A glutamate projects from a helix of the Paenibacillus phage tail assembly chaperone (TAC), a charged side chain among alanine, isoleucine and valine neighbors. It marks the site addressed here by a 94-residue helical minibinder. None of these binders was made or assayed, so every structure and binding effect is a computed prediction.

Target sequence: MAKVVKLSNKFAKDEKAGIEIGEKVYEFDASVETAMLIEDAVADGGRVSSLVSALEAVLGADAVAEIGVKQMSLTNMKILLTGLSAALQNTTYEDASARFQG

Starting binder: SREERQQRFLREQAEFLFQLLGGVIAFRDGEPPDDSIRNGRAAARLAADQIDAGATVDEARAIAEPFLRRHYSAYSTALFLKIFRGIHEQALEQ

Predicted starting complex, target first:
């Protein structure tokens, strides 16, 4: 007979992360799904179309359009993704980027 | 030259994607971010240095793989190793 373990009161509250661009904060779920979306795009070799699709799934199409992701330089898109990673990790942009950026 | 541009692309993409993946894995696995990020950066450096020195993508992967297997789960290691194939395919499409 399987034992039922009660987990409802053990789960943390839903967590949000955010990135600030200008004076606006764009929130997203700090969730396993967010991590998996980014992992899949990265593992695919980081094709621009895959990275944009992941950003749309994570931030939402309205946020992507407002930020202008599709009009970004590749340099700025990499900066955006580094910032998103830093927010997920609850760390600074500098920590997330330091060795890559030089 | 075309070869130099391909090598630069491979080096830069490996550095970026490995570091990004290391950070996301740290979040996913609930590990202290510093270890997973540091190990991802180290793997990126190993791969990038080999590619910059003229190694093929397969040779760079072979150098990075033992390090990745030492520090990451089999699942996460597979994600890192897929990056080599993906950036190689992109470089060939030039």
């Amino acid at each position: 007979m399987a034992k039922v373990v009660k987990l409802s009161n053990k789960f943390a509250k839903d967590e949000k992360a955010g990135i600030e661009i200008g004076e606006k904060v764009y929130e997203f779920d700090a969730s396993v799904e967010t991590a998996m979306l980014i992992e899949d795009a990265v593992a695919d070799g980081g094709r621009v179309s895959s990275l944009v699709s992941a950003l749309e799934a994570v931030l939402g199409a309205d946020a992507v359009a407002e930020i202008g992701v599709k009009q970004m330089s590749l340099t700025n898109m990499k900066i955006l993704l580094t910032g998103l990673s830093a927010a997920l990790q609850n760390t600074t942009y500098e920590d997330a980027s330091a060795r890559f950026q030089g | 030259s075309r070869e130099e541009r391909q090598q630069r692309f491979l080096r830069e993409q490996a550095e970026f994607l490995f570091q990004l993946l290391g950070g996301v894995i740290a979040f996913r696995d609930g590990e202290p971010p510093d270890d997973s990020i540091r190990n991802g950066r180290a793997a990126a450096r190993l791969a990038a240095d080999q590619i910059d020195a003229g190694a093929t993508v397969d040779e760079a992967r072979a150098i990075a793989e033992p390090f990745l297997r030492r520090h990451y789960s089999a699942y996460s290691t597979a994600l890192f190793l897929k990056i080599f194939r993906g950036i190689h395919e992109q470089a060939l499409e030039q």

The binder's helix 1 lies across the target's Ala35, Ile38, Glu39, Val42 and Leu81. Helix 4 meets the target from Glu39 to Arg47, and helix 2 approaches its Arg99. Each trial mutates the template, meaning the best design so far.

Trial 1 makes p.Tyr75Arg in helix 4, where the tyrosine only grazes the target's Glu39. With this mutation, predicted binding gets better, and the variant becomes the template. The arginine also just brushes Glu39, while the binder's Leu20 loses contact with the target's Leu81. These contacts do not explain the gain, although a positive charge near the glutamate may help.

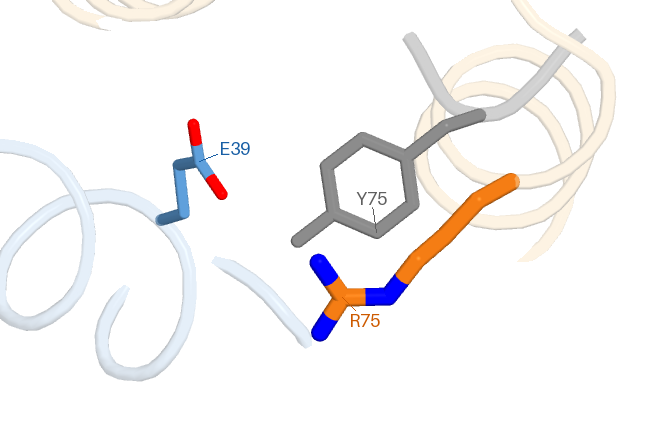
The p.Tyr75Arg mutation beside target Glu39, with the old side chain gray, the new one orange and target residues blue. Throughout, dashed lines are the polar contacts of just the one model drawn; the text goes by what most predictions agree on, which may be fewer bonds.

Trial 2 makes p.Phe27Gln in helix 1. The phenylalanine rests against the target's Ala30, Ser31, Ala35 and Leu88. Applied to the template, the mutation yields a looser predicted binder. Glutamine makes only glancing contact with the target's Ala30, Leu88 and Gln89. A flexible, polar amide is probably a poor substitute for a broad ring on this mostly nonpolar patch.

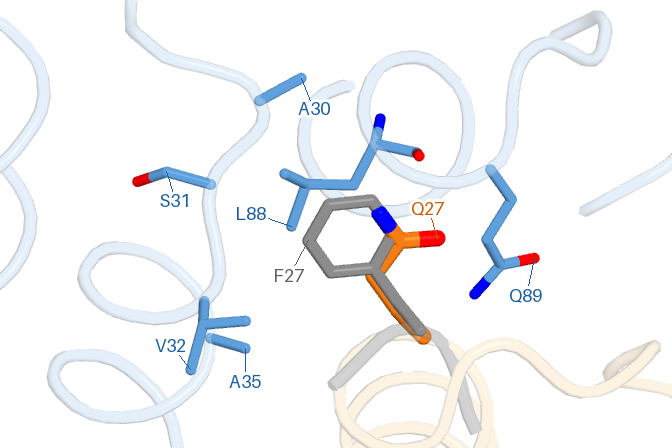
The p.Phe27Gln mutation with target Ala30, Ser31, Ala35, Leu88 and Gln89.

Trial 3 combines p.Asp34Glu/p.Ile37Trp in helix 2. Both original residues engage the target's Arg99, the aspartate through a salt bridge and the isoleucine through packing. With the template as the baseline, the pair lowers predicted affinity sharply. Glu34 finds no lasting partner. Trp37 lies against the target's Gln89 and Ala96 and hydrogen-bonds to the former, while the binder's Pro33 loses touch with that glutamine. The larger side chains may unsettle helix 2, but their effects cannot be separated.

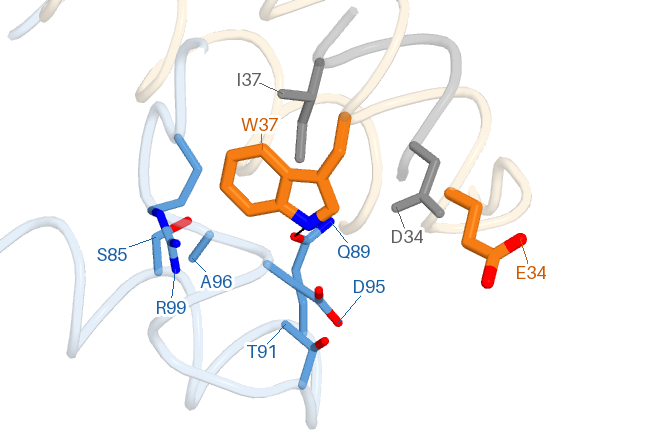
The p.Asp34Glu/p.Ile37Trp mutations with target Gln89, Ala96 and Arg99.

Trial 4 makes p.Gly23Leu in helix 1, where the glycine lightly touches the target's Gln89. Carrying this mutation, the binder forms a modelled interaction far weaker than the template's. The leucine contacts the target's Ser85, Gln89 and Phe100, while the binder's Ile87 parts from the target's Gly45. Added contact need not mean a better fit: glycine probably permits a close approach that leucine obstructs.

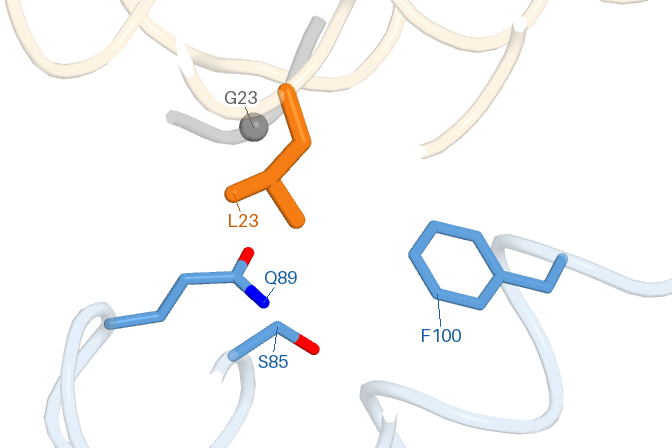
The p.Gly23Leu mutation with target Ser85, Gln89 and Phe100.

Trial 5 makes p.Asp34Trp, replacing the aspartate that pairs with the target's Arg99. Here, predicted binding gets worse. Tryptophan leans against the arginine with no salt bridge, and the binder's Gln19 loses a hydrogen bond to the backbone of the target's Phe100. The bulky indole may fit poorly here and disturb the adjoining target loop.

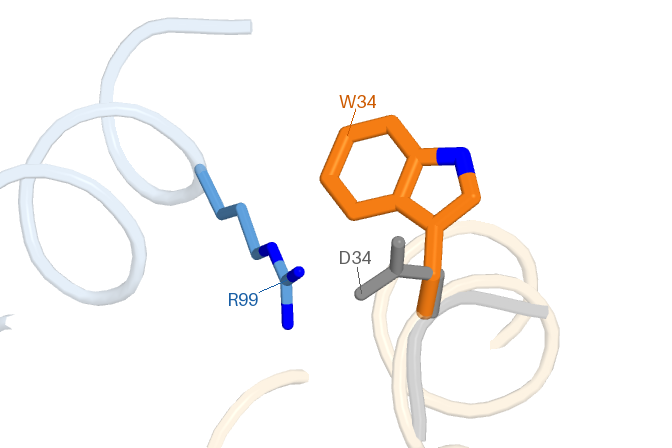
The p.Asp34Trp mutation beside target Arg99.

Trial 6 makes p.Ile87Phe in helix 4, where the isoleucine sits against the target's Gly45. The mutation yields a binder expected to hold the target more loosely. Phenylalanine keeps no persistent contact. The binder's Leu17 also leaves Gly45, and its Gln90 loses both a hydrogen bond to that glycine's backbone and contact with the target's Arg47. The ring seems to disrupt the fit along this loop, outweighing new packing by the binder's Phe9 and Leu20.

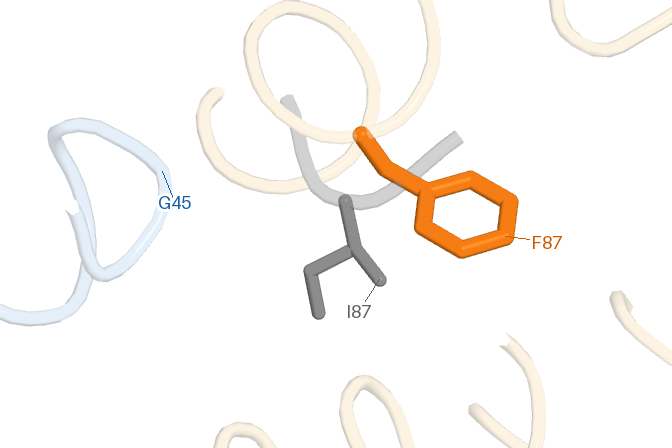
The p.Ile87Phe mutation beside target Gly45.

Trial 7 makes p.Ile83Ala, one turn earlier in helix 4. The isoleucine contacts the target's Val42 and Ala43. Relative to the template, the mutation raises predicted affinity by a large margin, and it is carried forward. Alanine keeps those contacts and gains a backbone-to-backbone hydrogen bond with Ala43. The binder's Leu20 now meets the target's Val42 and Leu81, and its Leu21 also reaches Val42. Removing the branched side chain probably lets the two proteins settle closer together.

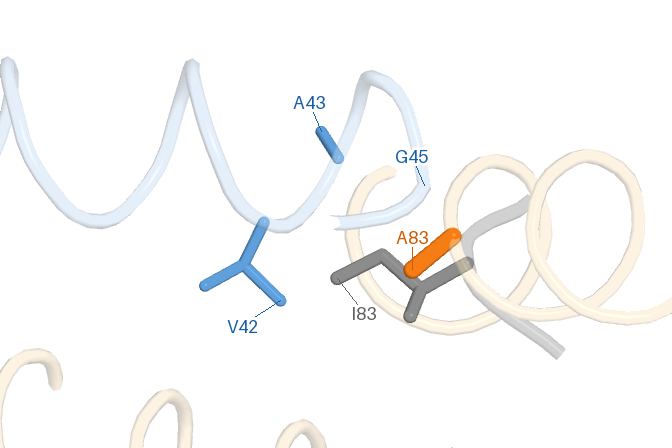
The p.Ile83Ala mutation with target Val42, Ala43 and Gly45.

Trial 8 combines p.Ile25Lys/p.Arg41Ser. In helix 1, Ile25 skims the target's Glu39. In helix 2, Arg41 hydrogen-bonds to the backbone of the target's Arg99 and lies against its Gln101. Carrying both mutations, the binder forms a weaker predicted interaction than the template does. Lys25 makes a salt bridge with Glu39, but Ser41 merely grazes the target's Ala98, and the binder's Pro33 loses contact with Arg99. Shortening the arginine may cost more than the new bridge returns, though neither mutation is tested alone.

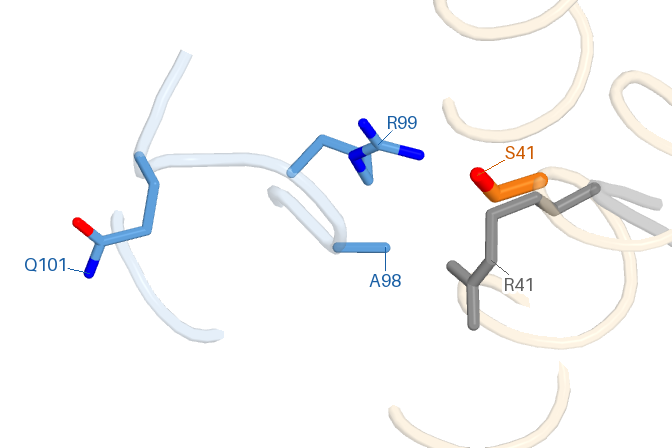
The p.Arg41Ser mutation with target Ala98, Arg99 and Gln101.

Trial 9 makes p.Glu31Arg in a binder loop, where the glutamate has no regular contact with the target. Predicted binding stays about where it was, and the template is retained. The arginine finds no partner either, which probably explains why reversing the charge matters so little.

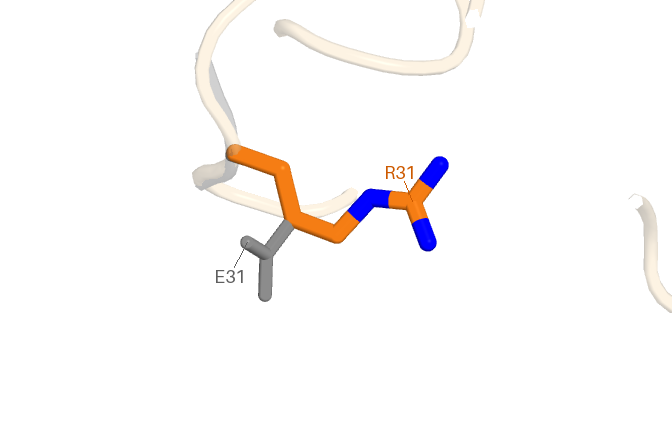
The p.Glu31Arg mutation, with no target residue near enough to be drawn.

Trial 10 combines p.Leu20Phe/p.Asp29Leu in helix 1. Leu20 nestles among the target's Ile38, Val42 and Leu81, whereas Asp29 makes no sustained contact. Together, the mutations yield a tighter predicted binder, which becomes the template. Phe20 keeps the leucine's partners and extends to the target's Ser85 and Phe100, while Leu29 remains out of contact. The binder's Gln19 gains a hydrogen bond to the backbone of the target's Gln101, though its Arg41 loses the one to Arg99. Fuller occupation of the hydrophobic pocket is a plausible cause, but a contribution from Leu29 cannot be excluded.

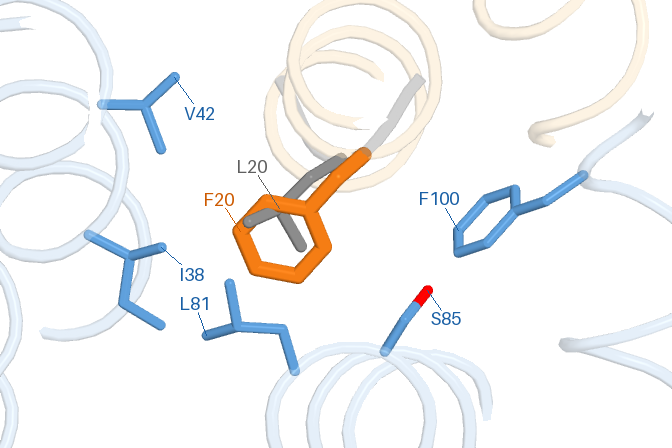
The p.Leu20Phe mutation with target Ile38, Val42, Leu81, Ser85 and Phe100.

Trial 11 combines p.Glu15Leu/p.Phe16Gly in helix 1. Glu15 brushes the target's Gln101 and Gly102, and Phe16 lies against its Lys78, Leu81 and Phe100. Compared with the template, the pair lowers computed affinity greatly. Neither new residue holds a contact, and the binder's Arg28 loses its packing with the target's Ala35 and Met36. Glycine removes a large hydrophobic surface and tends to destabilize helices, making it the likelier cause, although this trial alone cannot establish that.

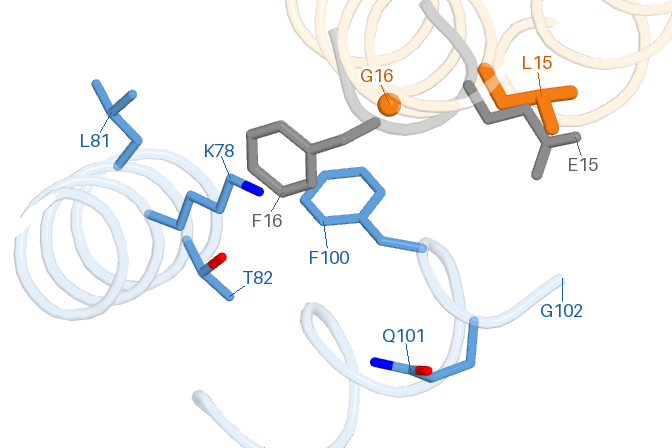
The p.Glu15Leu/p.Phe16Gly mutations with target Lys78, Leu81, Phe100, Gln101 and Gly102.

Trial 12 makes p.Ile25Val. In the current template, the isoleucine rests against the target's Glu39. With valine, the binder forms a modelled interaction that roughly matches the template's, so Ile25 stays. The shorter side chain only just reaches Glu39, suggesting that this packing contributes little.

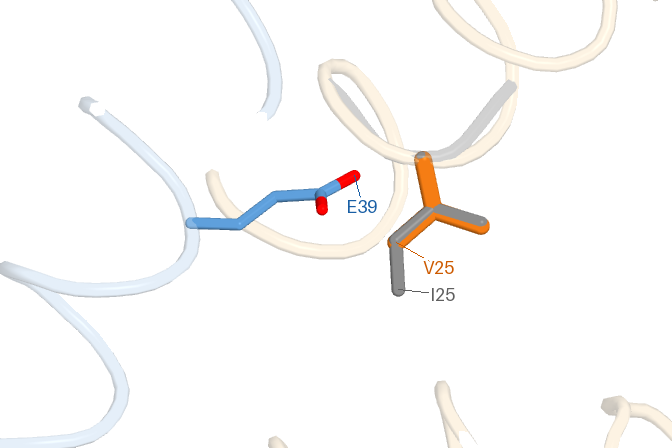
The p.Ile25Val mutation beside target Glu39.

Trial 13 makes p.Glu15Leu alone, replacing the glutamate that skirts the target's Gln101 and Gly102. Predicted binding stays much the same, and the mutation is not kept. Leucine touches Gly102, and the binder's Arg45 gains a hydrogen bond to that residue's backbone, without evident benefit. Because leucine is tolerated, the loss in trial 11 points to p.Phe16Gly.

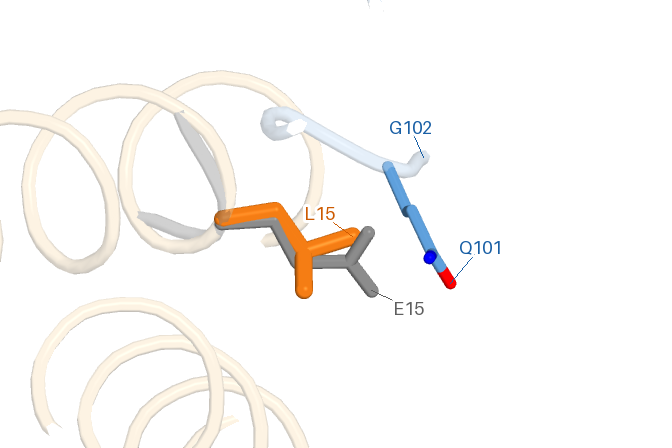
The p.Glu15Leu mutation with target Gln101 and Gly102.

Trial 14 combines p.Glu15Gln/p.Glu89Gln. The binder's Glu15 lies at the fringe of the target's Gln101 and Gly102, and its Glu89, in helix 4, forms a salt bridge with the target's Arg47. The pair yields a binder predicted to be about equivalent to the template, which is retained. Gln15 hydrogen-bonds to the backbone of Gln101, while the binder's new Gln89 hardly meets Arg47. Either the gain and loss cancel, or both interactions are minor.

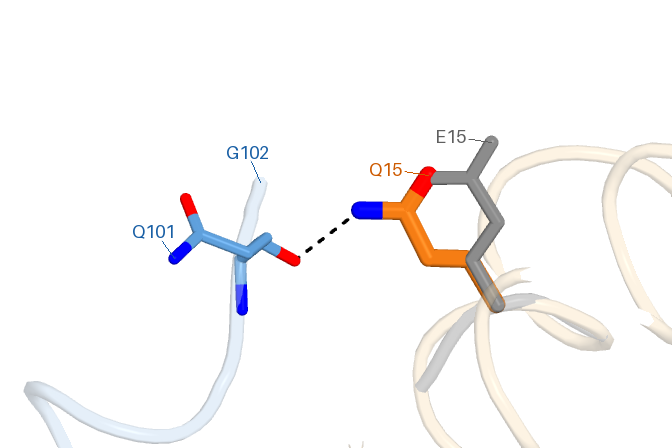
The p.Glu15Gln mutation with target Gln101 and Gly102.

Trial 15 makes p.Phe16Trp, replacing the ring that covers the target's Lys78, Leu81 and Phe100. The mutation keeps expected affinity near baseline and is not adopted. Tryptophan meets the same partners, although the binder's Phe20 loses the target's Phe100 and its Lys82 loses a salt bridge with the target's Asp44. Either aromatic ring appears to supply the surface that glycine lacks.

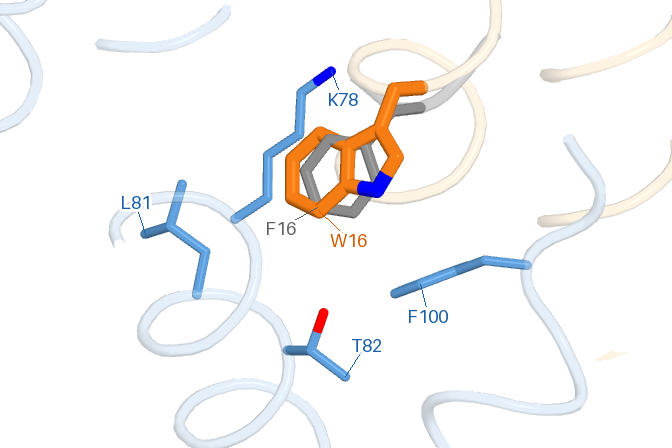
The p.Phe16Trp mutation with target Lys78, Leu81 and Phe100.

Trial 16 makes p.Asp34Gln, where the aspartate still forms its salt bridge with the target's Arg99. Carrying this mutation, the binder forms a predicted interaction comparable to the template's, and Asp34 stays. Glutamine only glances off the arginine, so the bridge seems dispensable in this template. The losses in trials 3 and 5 may owe more to the tryptophans introduced there, although those trials use an earlier template.

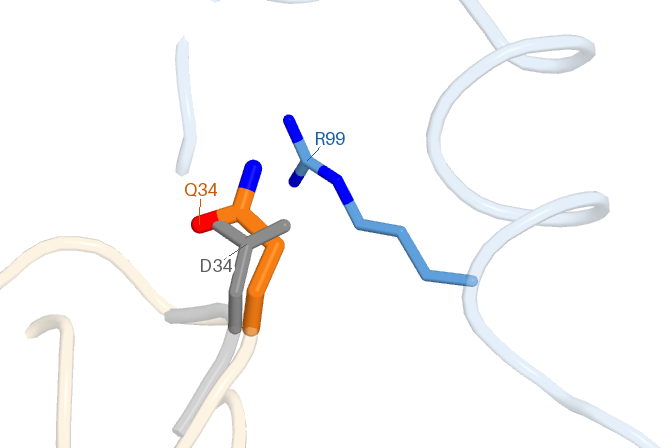
The p.Asp34Gln mutation beside target Arg99.

The best design is the template from trial 10, carrying p.Leu20Phe/p.Asp29Leu/p.Tyr75Arg/p.Ile83Ala. It is predicted to bind far better than the starting binder, and its interface is modelled with confidence. In this complex, the binder's Arg75 joins its Arg28 in forming salt bridges to the target's Glu39.

Final binder: SREERQQRFLREQAEFLFQFLGGVIAFRLGEPPDDSIRNGRAAARLAADQIDAGATVDEARAIAEPFLRRHYSARSTALFLKAFRGIHEQALEQ

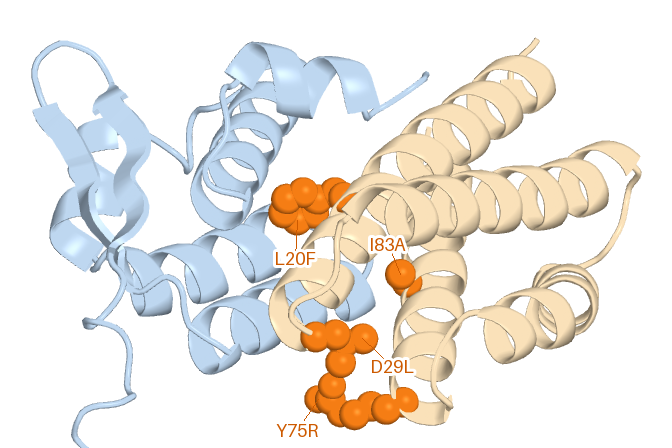
The whole final complex, with the target pale blue, the binder pale orange and side chains that differ from the start shown as orange spheres.

For this target, the predictions favor an aromatic face on helix 1. Binder position 16 needs a large ring, phenylalanine or tryptophan, against the target's Lys78, Leu81 and Phe100. Position 27 favors phenylalanine over glutamine beside the target's Ala35 and Leu88. Phenylalanine at position 20 appears to suit the pocket formed by the target's Ile38, Val42 and Leu81, though it is tested only alongside p.Asp29Leu.

Where the backbones approach closely, the predictions favor smaller residues: glycine at binder position 23, alanine at 83 against the target's Val42 and Ala43, and isoleucine over phenylalanine at 87 beside its Gly45. They also favor arginine at binder position 75, near the target's Glu39, and suggest keeping the binder's Arg41. Binder positions 15 and 31 tolerate changes of charge, and 34 accepts a neutral amide. The changes to avoid are stripping the rings from positions 16 and 27, adding bulk at 23 or 87, and placing tryptophan near the target's Arg99.